# Side-chain replacements in a nanobody against a helix-turn-helix protein

The starting design is a nanobody (VHH) that sets all three of its binding loops, the CDRs, against the helices and adjoining loops of a helix-turn-helix protein from Actinomycetes. All structures and outcomes here are computed predictions, untested by experiment.

Target sequence: MVGGLARKTAPRDLARDPESWPDSAIDDVAARVVQAIARALALALEREKRSLRQVSTGSGVNRQAISDLLAGRCWPDIVTVARLEDFLAVPLYPRDGMRSTHQNRPSRSQGNPSQGTTK

Starting binder: QVQLQESGGGLVQPGGSLRLSCAASGFISELSVMSWVRQAPGEGREWVSSIMLVGGDTYYADSVKGRFTIARDNVKNTLYLLMDSLKSDDTAVYYCARRSIVSPRGAYTYWGQGTQVTVSS

Folding the sequences together gives this model.
């Protein structure tokens, strides 16, 4: 094991409910940051209607790395996130996400929390 | 717009097997979670299984783990649920559903019409 990034537990597995990644409650602070990054990336891709292939080509980030980040399988390095931010021209590192919306979930802390979402 | 259509349900004896299919028309984003959700008569909906399209990870409810298998055929744009060792408790209408990975669990944007699975002796 070399360096501080050699973790065996993926970020999503530190969430209470891994199949809800990236929208599950997470106690681990580092995993919450990765979750915020993954969520921001997913929202950006949906808004822009971009495929992982398009993002990979434009950012220079390997498609598998983008996939792993979105799925919560890896601890992304800063270079990966920086290249994605540069290509997408949107913040991925939480800057405004520190307004405690995750801490007040289930999902909507401002005006319309969905406490009783039924299947 | 996406439309989901389930098929493959039917009547089967306990211990039997079925394969459910869910054909999707329209674009299914890589950022989708595709799920099987079932509803027995007079009961609420119960999540059964999911596949996260990005990365292909699969998840199962404890009640079906080891007996059911979720799979996707990307070429045919079809989701499958292989059900083995069926029990009477598995009797339900089975729905195929889609949500974005950024949506809360249970917040599916598209639902199929359902297919009936009946397990009786």
């Amino acid at each position: 094991m070399v360096g501080g990034l050699a973790r065996k537990t993926a970020p999503r597995d530190l969430a209470r409910d891994p199949e809800s990644w990236p929208d599950s409650a997470i106690d681990d602070v580092a995993a919450r940051v990765v979750q915020a990054i993954a969520r921001a990336l997913a929202l950006a891709l949906e808004r822009e209607k971009r495929s992982l292939r398009q993002v990979s080509t434009g950012s220079g980030v390997n498609r598998q790395a983008i996939s792993d980040l979105l799925a919560g399988r890896c601890w992304p390095d800063i270079v990966t996130v920086a290249r994605l931010e540069d290509f997408l021209a949107v913040p991925l590192y939480p800057r405004d996400g520190m307004r405690s919306t995750h801490q007040n979930r289930p999902s909507r802390s401002q005006g319309n929390p969905s406490q009783g979402t039924t299947k | 717009q996406v439309q989901l259509q389930e098929s493959g349900g039917g009547l089967v004896q306990p211990g039997g097997s079925l394969r459910l299919s869910c054909a999707a028309s329209g674009f299914i984003s890589e950022l989708s979670v595709m799920s099987w959700v079932r509803q027995a008569p007079g009961e609420g909906r119960e999540w059964v299984s999911s596949i996260m399209l990005v990365g292909g990870d699969t998840y199962y409810a404890d009640s079906v783990k080891g007996r059911f298998t979720i799979a996707r055929d990307n070429v045919k744009n079809t989701l499958y649920l292989l059900m083995d060792s069926l029990k009477s408790d598995d009797t339900a209408v089975y729905y195929c559903a889609r949500r974005s990975i950024v949506s809360p669990r249970g917040a599916y944007t598209y639902w199929g019409q359902g297919t009936q699975v009946t397990v009786s002796s």

Numbering is sequential along each chain, with no antibody scheme. Residues belong to the binder unless identified as the target's.

In CDR1, Glu30 pairs with target Arg63, and Leu31 rests against target Ala42, Leu45, Glu46 and Leu70. In CDR2, Val54 meets target Ser67 and Leu70, while Asp57 forms salt bridges with target Arg12 and Arg73. In CDR3, Ile101 and Val102 cover target Pro22, Arg39, Ala42 and Leu43, and Arg99 and Arg105 reach target Glu19.

## p.Ser103Lys/p.Pro104His

Problem: What is the net effect of p.Ser103Lys/p.Pro104His on predicted binding?

Solution: Essentially none, so the starting design stays. In CDR3, His104 lies against target Asp23, which proline only grazes. Lys103, like serine, hardly reaches that aspartate, despite its complementary charge.

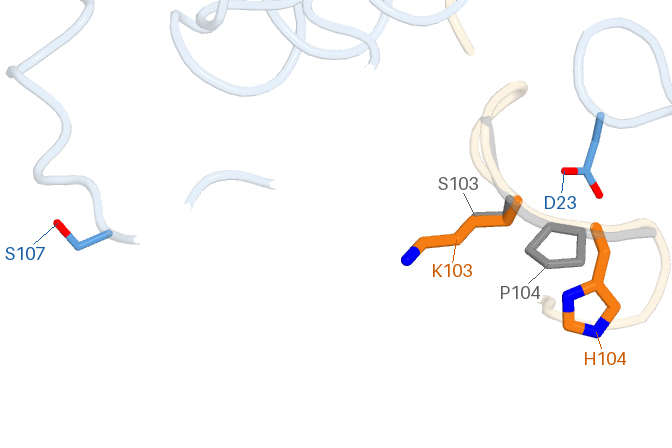
Replacements p.Ser103Lys/p.Pro104His near target Asp23 and Ser107, with old side chains gray, new ones orange and target residues blue. Each close-up shows one of several predicted models, with close polar atoms joined by dashes; some don't hold up in repeat predictions, and the text doesn't count them.

## p.Leu31Asp

Problem: Determine whether p.Leu31Asp retains, exceeds or falls short of the starting design's predicted binding.

Solution: It exceeds it and becomes the best design so far. Asp31 keeps leucine's contacts with target Ala42 and Leu45, loses target Leu70 and puts a like charge near target Glu46. The binder shifts, bringing Phe27 against target Lys49 while Arg99 and Ser100 lose hydrogen bonds. These contacts do not readily explain the gain.

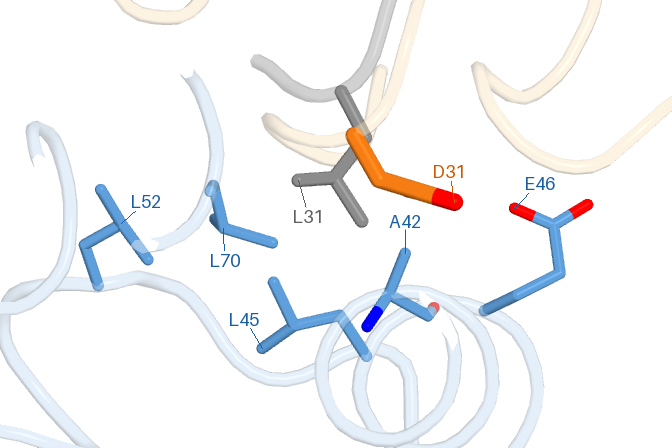
Replacement p.Leu31Asp beside target Ala42, Leu45, Glu46 and Leu70.

## p.Asp57Ser/p.Val102Ala

Problem: Answer up, down or flat: how does p.Asp57Ser/p.Val102Ala affect modelled binding?

Solution: Down. Ser57 offers a hydrogen bond to target Arg73 in place of salt bridges to target Arg12 and Arg73. The smaller Ala102 keeps target Leu43 but loses target Arg39. Either loss could contribute.

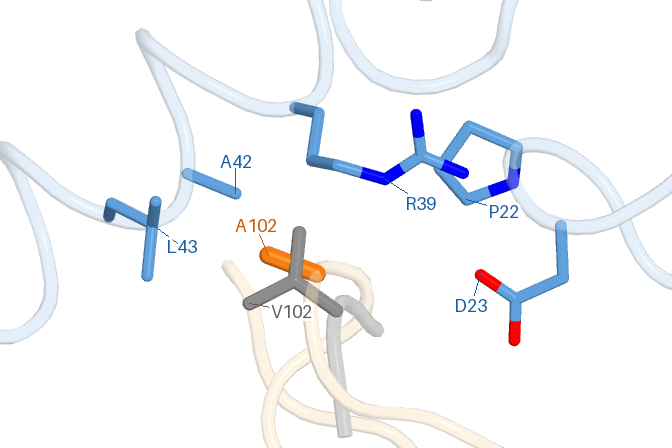
Replacement p.Val102Ala near target Arg39, Ala42 and Leu43.

## p.Ser29Phe/p.Val54Ile

Problem: What net change in binding is predicted for p.Ser29Phe/p.Val54Ile?

Solution: A large loss. In the best design so far, Ser29 skims target Leu45 and Glu46, and Val54 fits against target Ser67, Leu70 and Ala71. Both replacements add bulk, but the variant cannot be placed reliably, so crowding is only a guess.

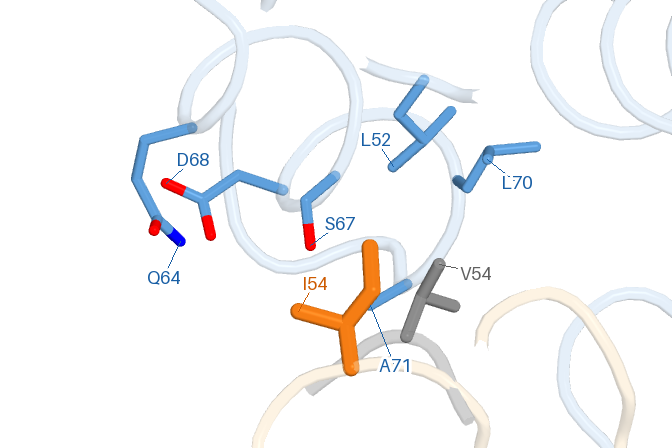
Replacement p.Val54Ile, laid onto the earlier pose, near target Ser67, Leu70 and Ala71.

## p.Val54Ile/p.Val102Ala

Problem: Does p.Val54Ile/p.Val102Ala retain, exceed or fall short of the computed binding of the best design so far?

Solution: It falls far short. Ile54 keeps target Ser67 but trades target Leu70 and Ala71 for target Leu52, and Ala102 again loses target Arg39. Isoleucine may fit this helix less well than valine, though its effect is not isolated.

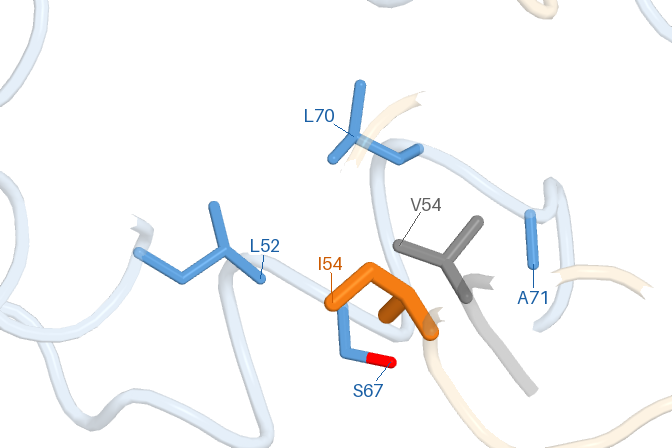
Replacement p.Val54Ile among target Leu52, Ser67, Leu70 and Ala71.

## p.Phe27Glu/p.Tyr59His

Problem: Up, down or flat: where does p.Phe27Glu/p.Tyr59His send predicted binding?

Solution: Sharply down. Phe27 lies along target Lys49, Arg50 and Ser51, and Tyr59 against target Glu19, whereas neither new residue holds a lasting contact. The pose shifts, and Val54 and Val102 lose some packing. The larger rings may help seat the binder.

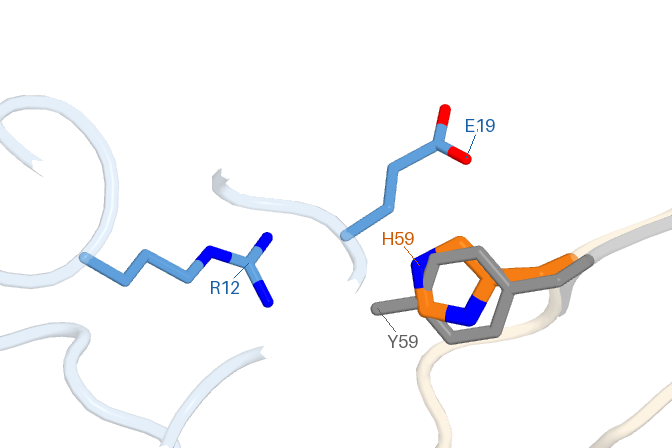
Replacement p.Tyr59His near target Arg12 and Glu19.

## p.Glu30Pro/p.Ser103Asp

Problem: What is the net effect of p.Glu30Pro/p.Ser103Asp on modelled binding?

Solution: A large loss, with no dependable pose. Glu30 hydrogen-bonds to the backbone of target Leu52; proline may break that bond or distort CDR1. Asp103 could also be repelled by target Asp23, which serine only brushes.

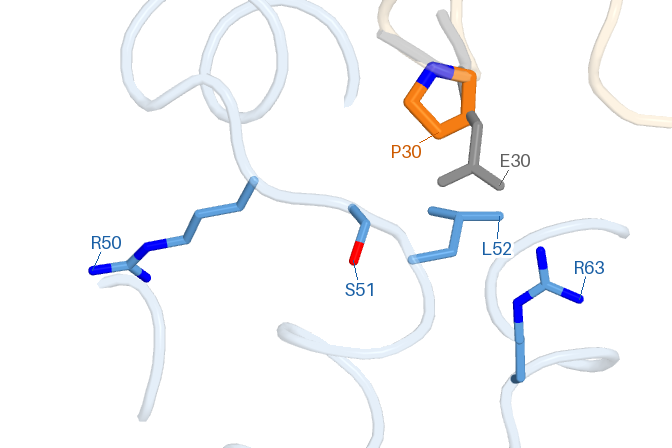
Replacement p.Glu30Pro, laid onto the earlier pose, near target Ser51, Leu52 and Arg63.

## p.Ile101Leu/p.Arg105Val

Problem: Determine whether p.Ile101Leu/p.Arg105Val matches, exceeds or falls short of the best design so far in predicted binding.

Solution: It falls far short. Leu101 keeps isoleucine's contacts with target Pro22 and Ala42. Val105 gives up arginine's hydrogen bond to the target Glu19 backbone and its contact with target Ser20, meeting target Pro113 in a shifted pose. Losing a long, positive side chain beside an acidic patch seems the likelier cause.

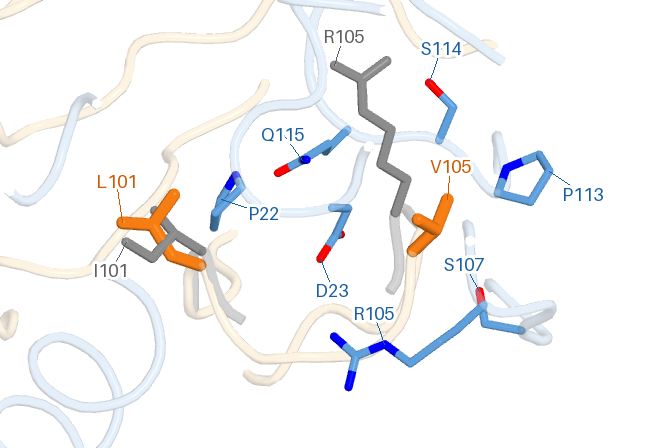
Replacements p.Ile101Leu/p.Arg105Val near target Pro22, Asp23 and Pro113, with the old binder laid onto the new pose.

## p.Asp31Leu/p.Met52Ser

Problem: Is computed binding up, down or flat with p.Asp31Leu/p.Met52Ser?

Solution: Flat, so Asp31 and Met52 stay. Leu31 packs against target Glu46 without aspartate's like charge, while the short Ser52 loses methionine's contact with target Ala71. As the binder shifts, Ser50 gains a hydrogen bond to target Glu19 and Phe27 leaves target Lys49. Gains and losses may cancel.

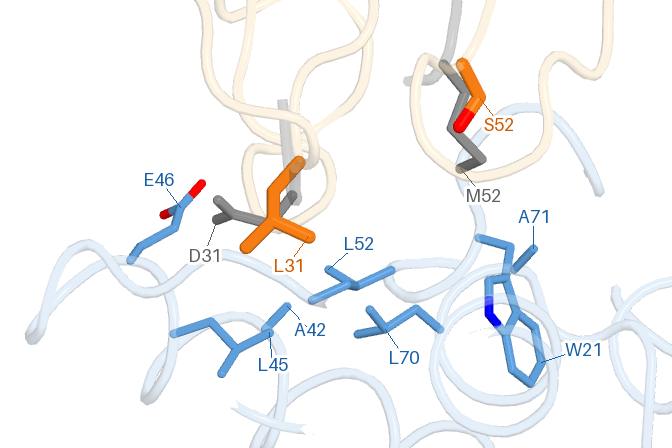
Replacements p.Asp31Leu/p.Met52Ser near target Trp21, Leu45, Glu46 and Ala71.

## p.Phe27Glu/p.Glu30Trp

Problem: What net change in binding is expected from p.Phe27Glu/p.Glu30Trp?

Solution: A large loss. CDR1 gives up both the ring lying along target Lys49 to Ser51 and the glutamate bonded to the target Leu52 backbone. The variant's placement is too uncertain to show what the new side chains do.

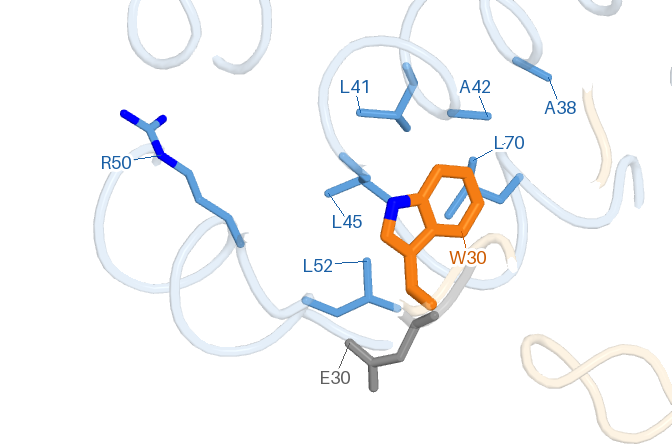
Replacement p.Glu30Trp, laid onto the earlier pose, near target Leu45, Arg50 and Leu52.

## p.Val54Leu/p.Val102Gly

Problem: Does p.Val54Leu/p.Val102Gly retain, exceed or fall short of the predicted binding of the best design so far?

Solution: It falls far short, and no trustworthy pose emerges. Leu54 may be too long for valine's place against target Ser67, Leu70 and Ala71, while Gly102 has no side chain to cover target Arg39 and Leu43.

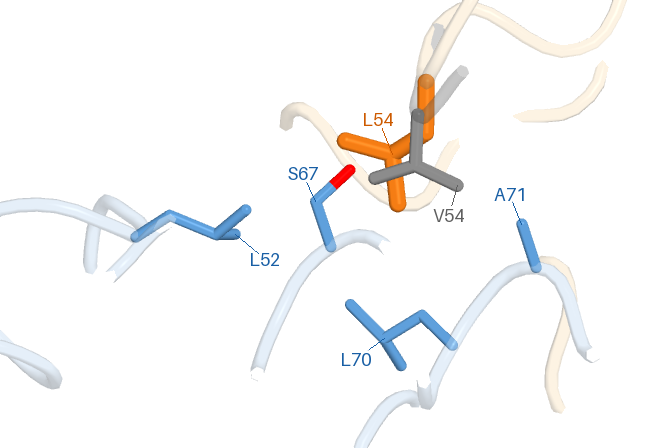
Replacement p.Val54Leu near target Leu52, Ser67, Leu70 and Ala71.

## p.Ile101Tyr/p.Val102Thr

Problem: Answer up, down or flat: how does p.Ile101Tyr/p.Val102Thr affect modelled binding?

Solution: Up, and both replacements are carried forward with Asp31. Tyr101 keeps target Pro22 and Ala42 and also reaches target Leu70, packing against it and hydrogen-bonding to its backbone. Thr102 loses target Leu43 but adds a backbone hydrogen bond to target Arg39. These gains plausibly outweigh the contacts that Glu30, Asp31 and Met52 lose as the pose shifts.

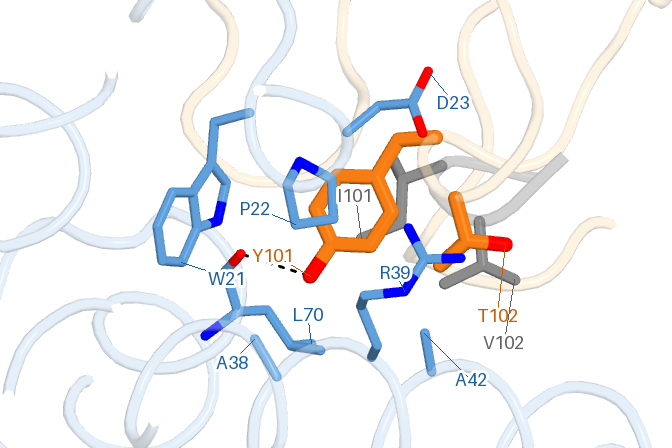
Replacements p.Ile101Tyr/p.Val102Thr among target Pro22, Arg39, Ala42 and Leu70.

## p.Asp57Ser

Problem: What is the net effect of p.Asp57Ser alone on predicted binding?

Solution: A large loss. The salt bridges to target Arg12 and Arg73 vanish, and Ser57 merely grazes target Arg12 and Glu19. Thr102 also loses its bond to target Arg39. This lone replacement suggests that the target's arginines need a negative partner here.

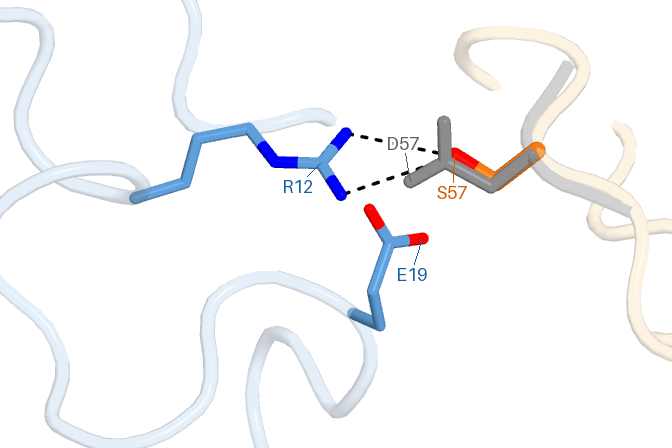
Replacement p.Asp57Ser near target Arg12 and Glu19, with the old binder laid onto the new pose.

## p.Asp57Ser/p.Tyr101Ile

Problem: Determine whether p.Asp57Ser/p.Tyr101Ile matches, exceeds or falls short of the best design so far in computed binding.

Solution: It falls short. Ser57 exchanges the salt bridges for a hydrogen bond to target Arg73, and Ile101 loses target Leu70. The drop is milder than with p.Asp57Ser alone, perhaps because serine finds a partner here and Glu30 regains its bond to target Leu52.

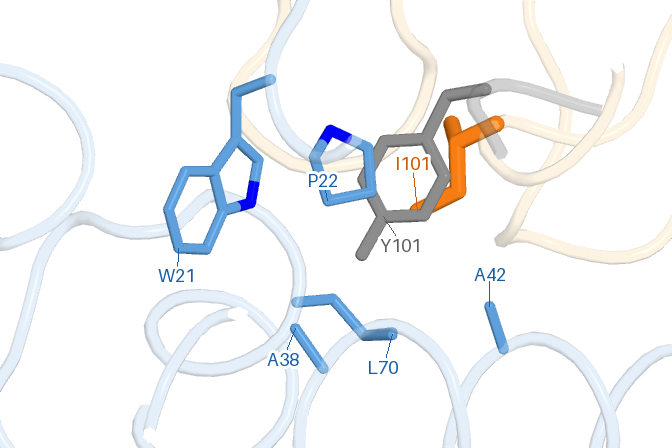
Replacement p.Tyr101Ile near target Pro22, Ala42 and Leu70.

## p.Asp31Leu/p.Asp57Ser

Problem: Up, down or flat: where does p.Asp31Leu/p.Asp57Ser send predicted binding?

Solution: Sharply down. Leu31 extends aspartate's packing from target Ala42 to target Leu45, Glu46 and Leu70, and Glu30 pairs with target Arg63 in a shifted pose. However, Ser57 has no stable partner, and Phe27 and Val54 lose contacts. The missing Asp57 salt bridges probably dominate.

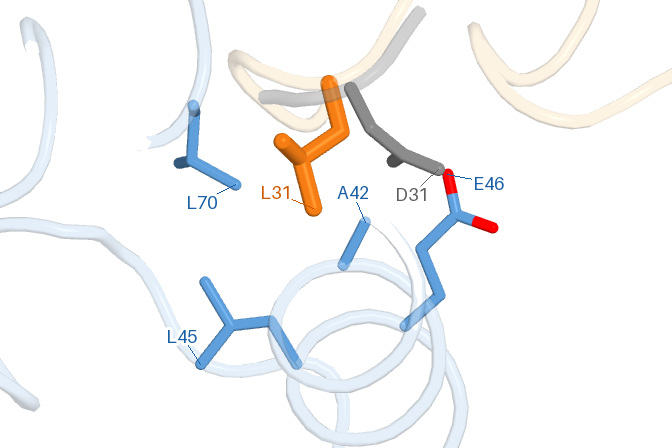
Replacement p.Asp31Leu beside target Ala42, Leu45, Glu46 and Leu70.

## p.Asp31Leu/p.Met52His

Problem: What net change in binding is predicted for p.Asp31Leu/p.Met52His?

Solution: A gain, and both replacements are kept. Leu31 removes the like charge and packs against target Ala42, Leu45 and Glu46. Whereas Met52 only brushes target Trp21, His52 rests on target Glu19 and hydrogen-bonds to its backbone. The binder shifts: Trp47 and Ser50 also engage target Glu19 and Glu30 pairs with target Arg63, while Phe27 and Val54 lose contacts. A polar ring may suit this site, though neither replacement is tested alone in this design.

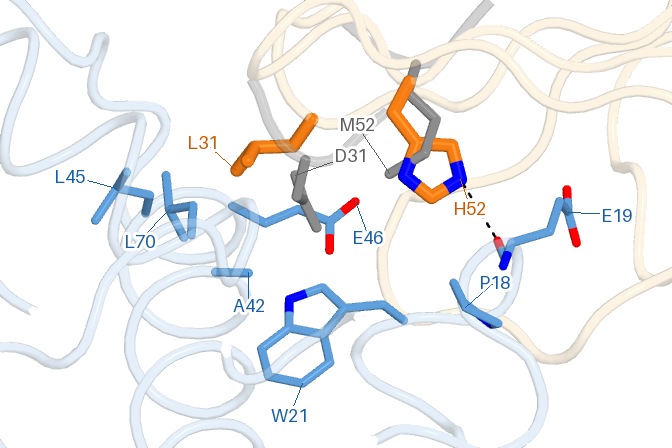
Replacements p.Asp31Leu/p.Met52His near target Glu19, Trp21, Leu45 and Glu46.

## p.Tyr101Leu/p.Thr102Asp

Problem: Does p.Tyr101Leu/p.Thr102Asp retain, exceed or fall short of the modelled binding of the best design so far?

Solution: It falls far short. Leu101 still meets target Pro22 and Leu70 but lacks tyrosine's hydrogen bond. Asp102 loses threonine's packing and backbone bond, scarcely reaching target Arg39 despite their opposite charges. His52 and Arg99 also lose contacts with target Glu19, and new bonds to target Glu46 apparently cannot compensate.

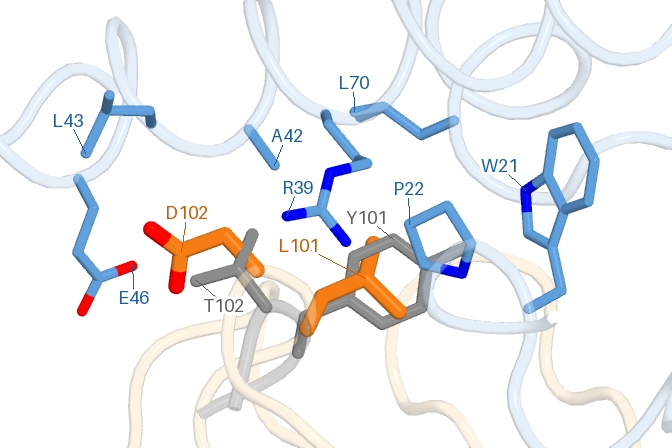
Replacements p.Tyr101Leu/p.Thr102Asp near target Pro22, Arg39, Leu43 and Leu70.

## p.Leu31Asn/p.Arg99His

Problem: Is computed binding up, down or flat with p.Leu31Asn/p.Arg99His?

Solution: Sharply down. His99, shorter and mostly neutral, is unlikely to reproduce arginine's salt bridge and hydrogen bond with target Glu19. Asn31 replaces the leucine lying against target Ala42, Leu45 and Glu46. Without a reliable pose, the cause remains uncertain.

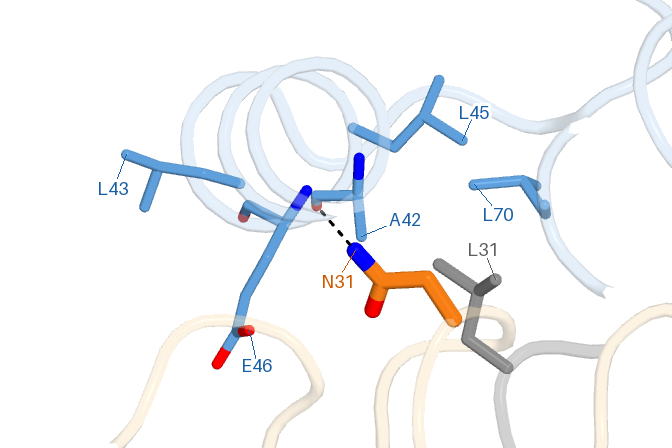
Replacement p.Leu31Asn near target Ala42, Leu45 and Glu46.

## p.Pro104Arg

Problem: What is the net effect of p.Pro104Arg on predicted binding?

Solution: Essentially none, so proline stays. Arg104, like proline, only skims target Asp23 and forms no salt bridge, which suggests a tolerant position at the rim of the interface.

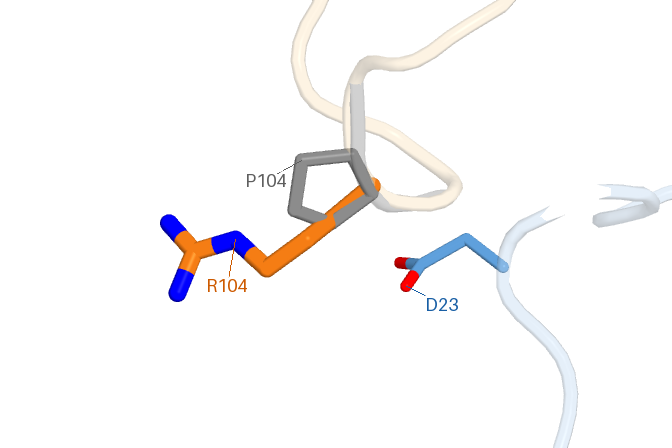
Replacement p.Pro104Arg near target Asp23.

## The final design

The best design overall carries p.Met52His/p.Ile101Tyr/p.Val102Thr, with position 31 back at leucine. It is predicted to bind far better than the starting design, through a confidently modelled interface.

Final binder: QVQLQESGGGLVQPGGSLRLSCAASGFISELSVMSWVRQAPGEGREWVSSIHLVGGDTYYADSVKGRFTIARDNVKNTLYLLMDSLKSDDTAVYYCARRSYTSPRGAYTYWGQGTQVTVSS

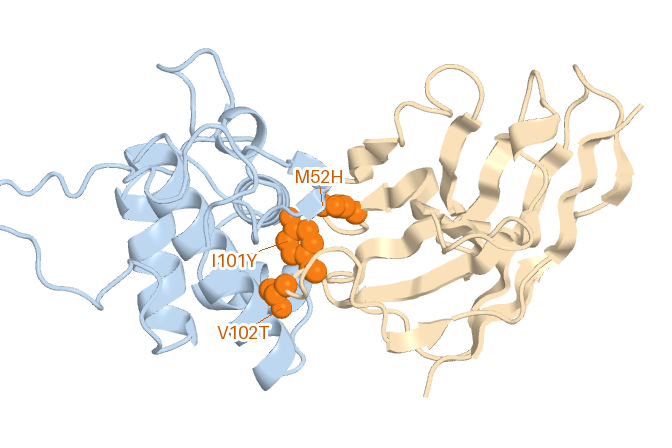
The whole final complex, with the target pale blue, the binder pale orange and side chains that differ from the start as orange spheres.

## What this target wants from a binder

The predictions most clearly favor a negative charge at binder position 57, facing target Arg12 and Arg73. Around target Asp17 and Glu19, they favor positive and hydrogen-bonding partners: Arg99, Arg105 and His52, with Trp47, Ser50 and Tyr59 alongside.

Along the helices, they favor a tyrosine at 101 that reaches the target Leu70 backbone, a compact, branched, uncharged residue at 102, and valine at 54. Glu30 links CDR1 to target Leu52 and Arg63. Apart from Asp57, these preferences rest on paired replacements. Position 31 accepts leucine or aspartate depending on the rest of the design, and position 104 is tolerant.

The changes to avoid, as predicted, are serine at 57 and, less certainly, extra bulk at 54, very small or acidic residues at 102, and removal of Phe27, Glu30, Arg99 or Arg105.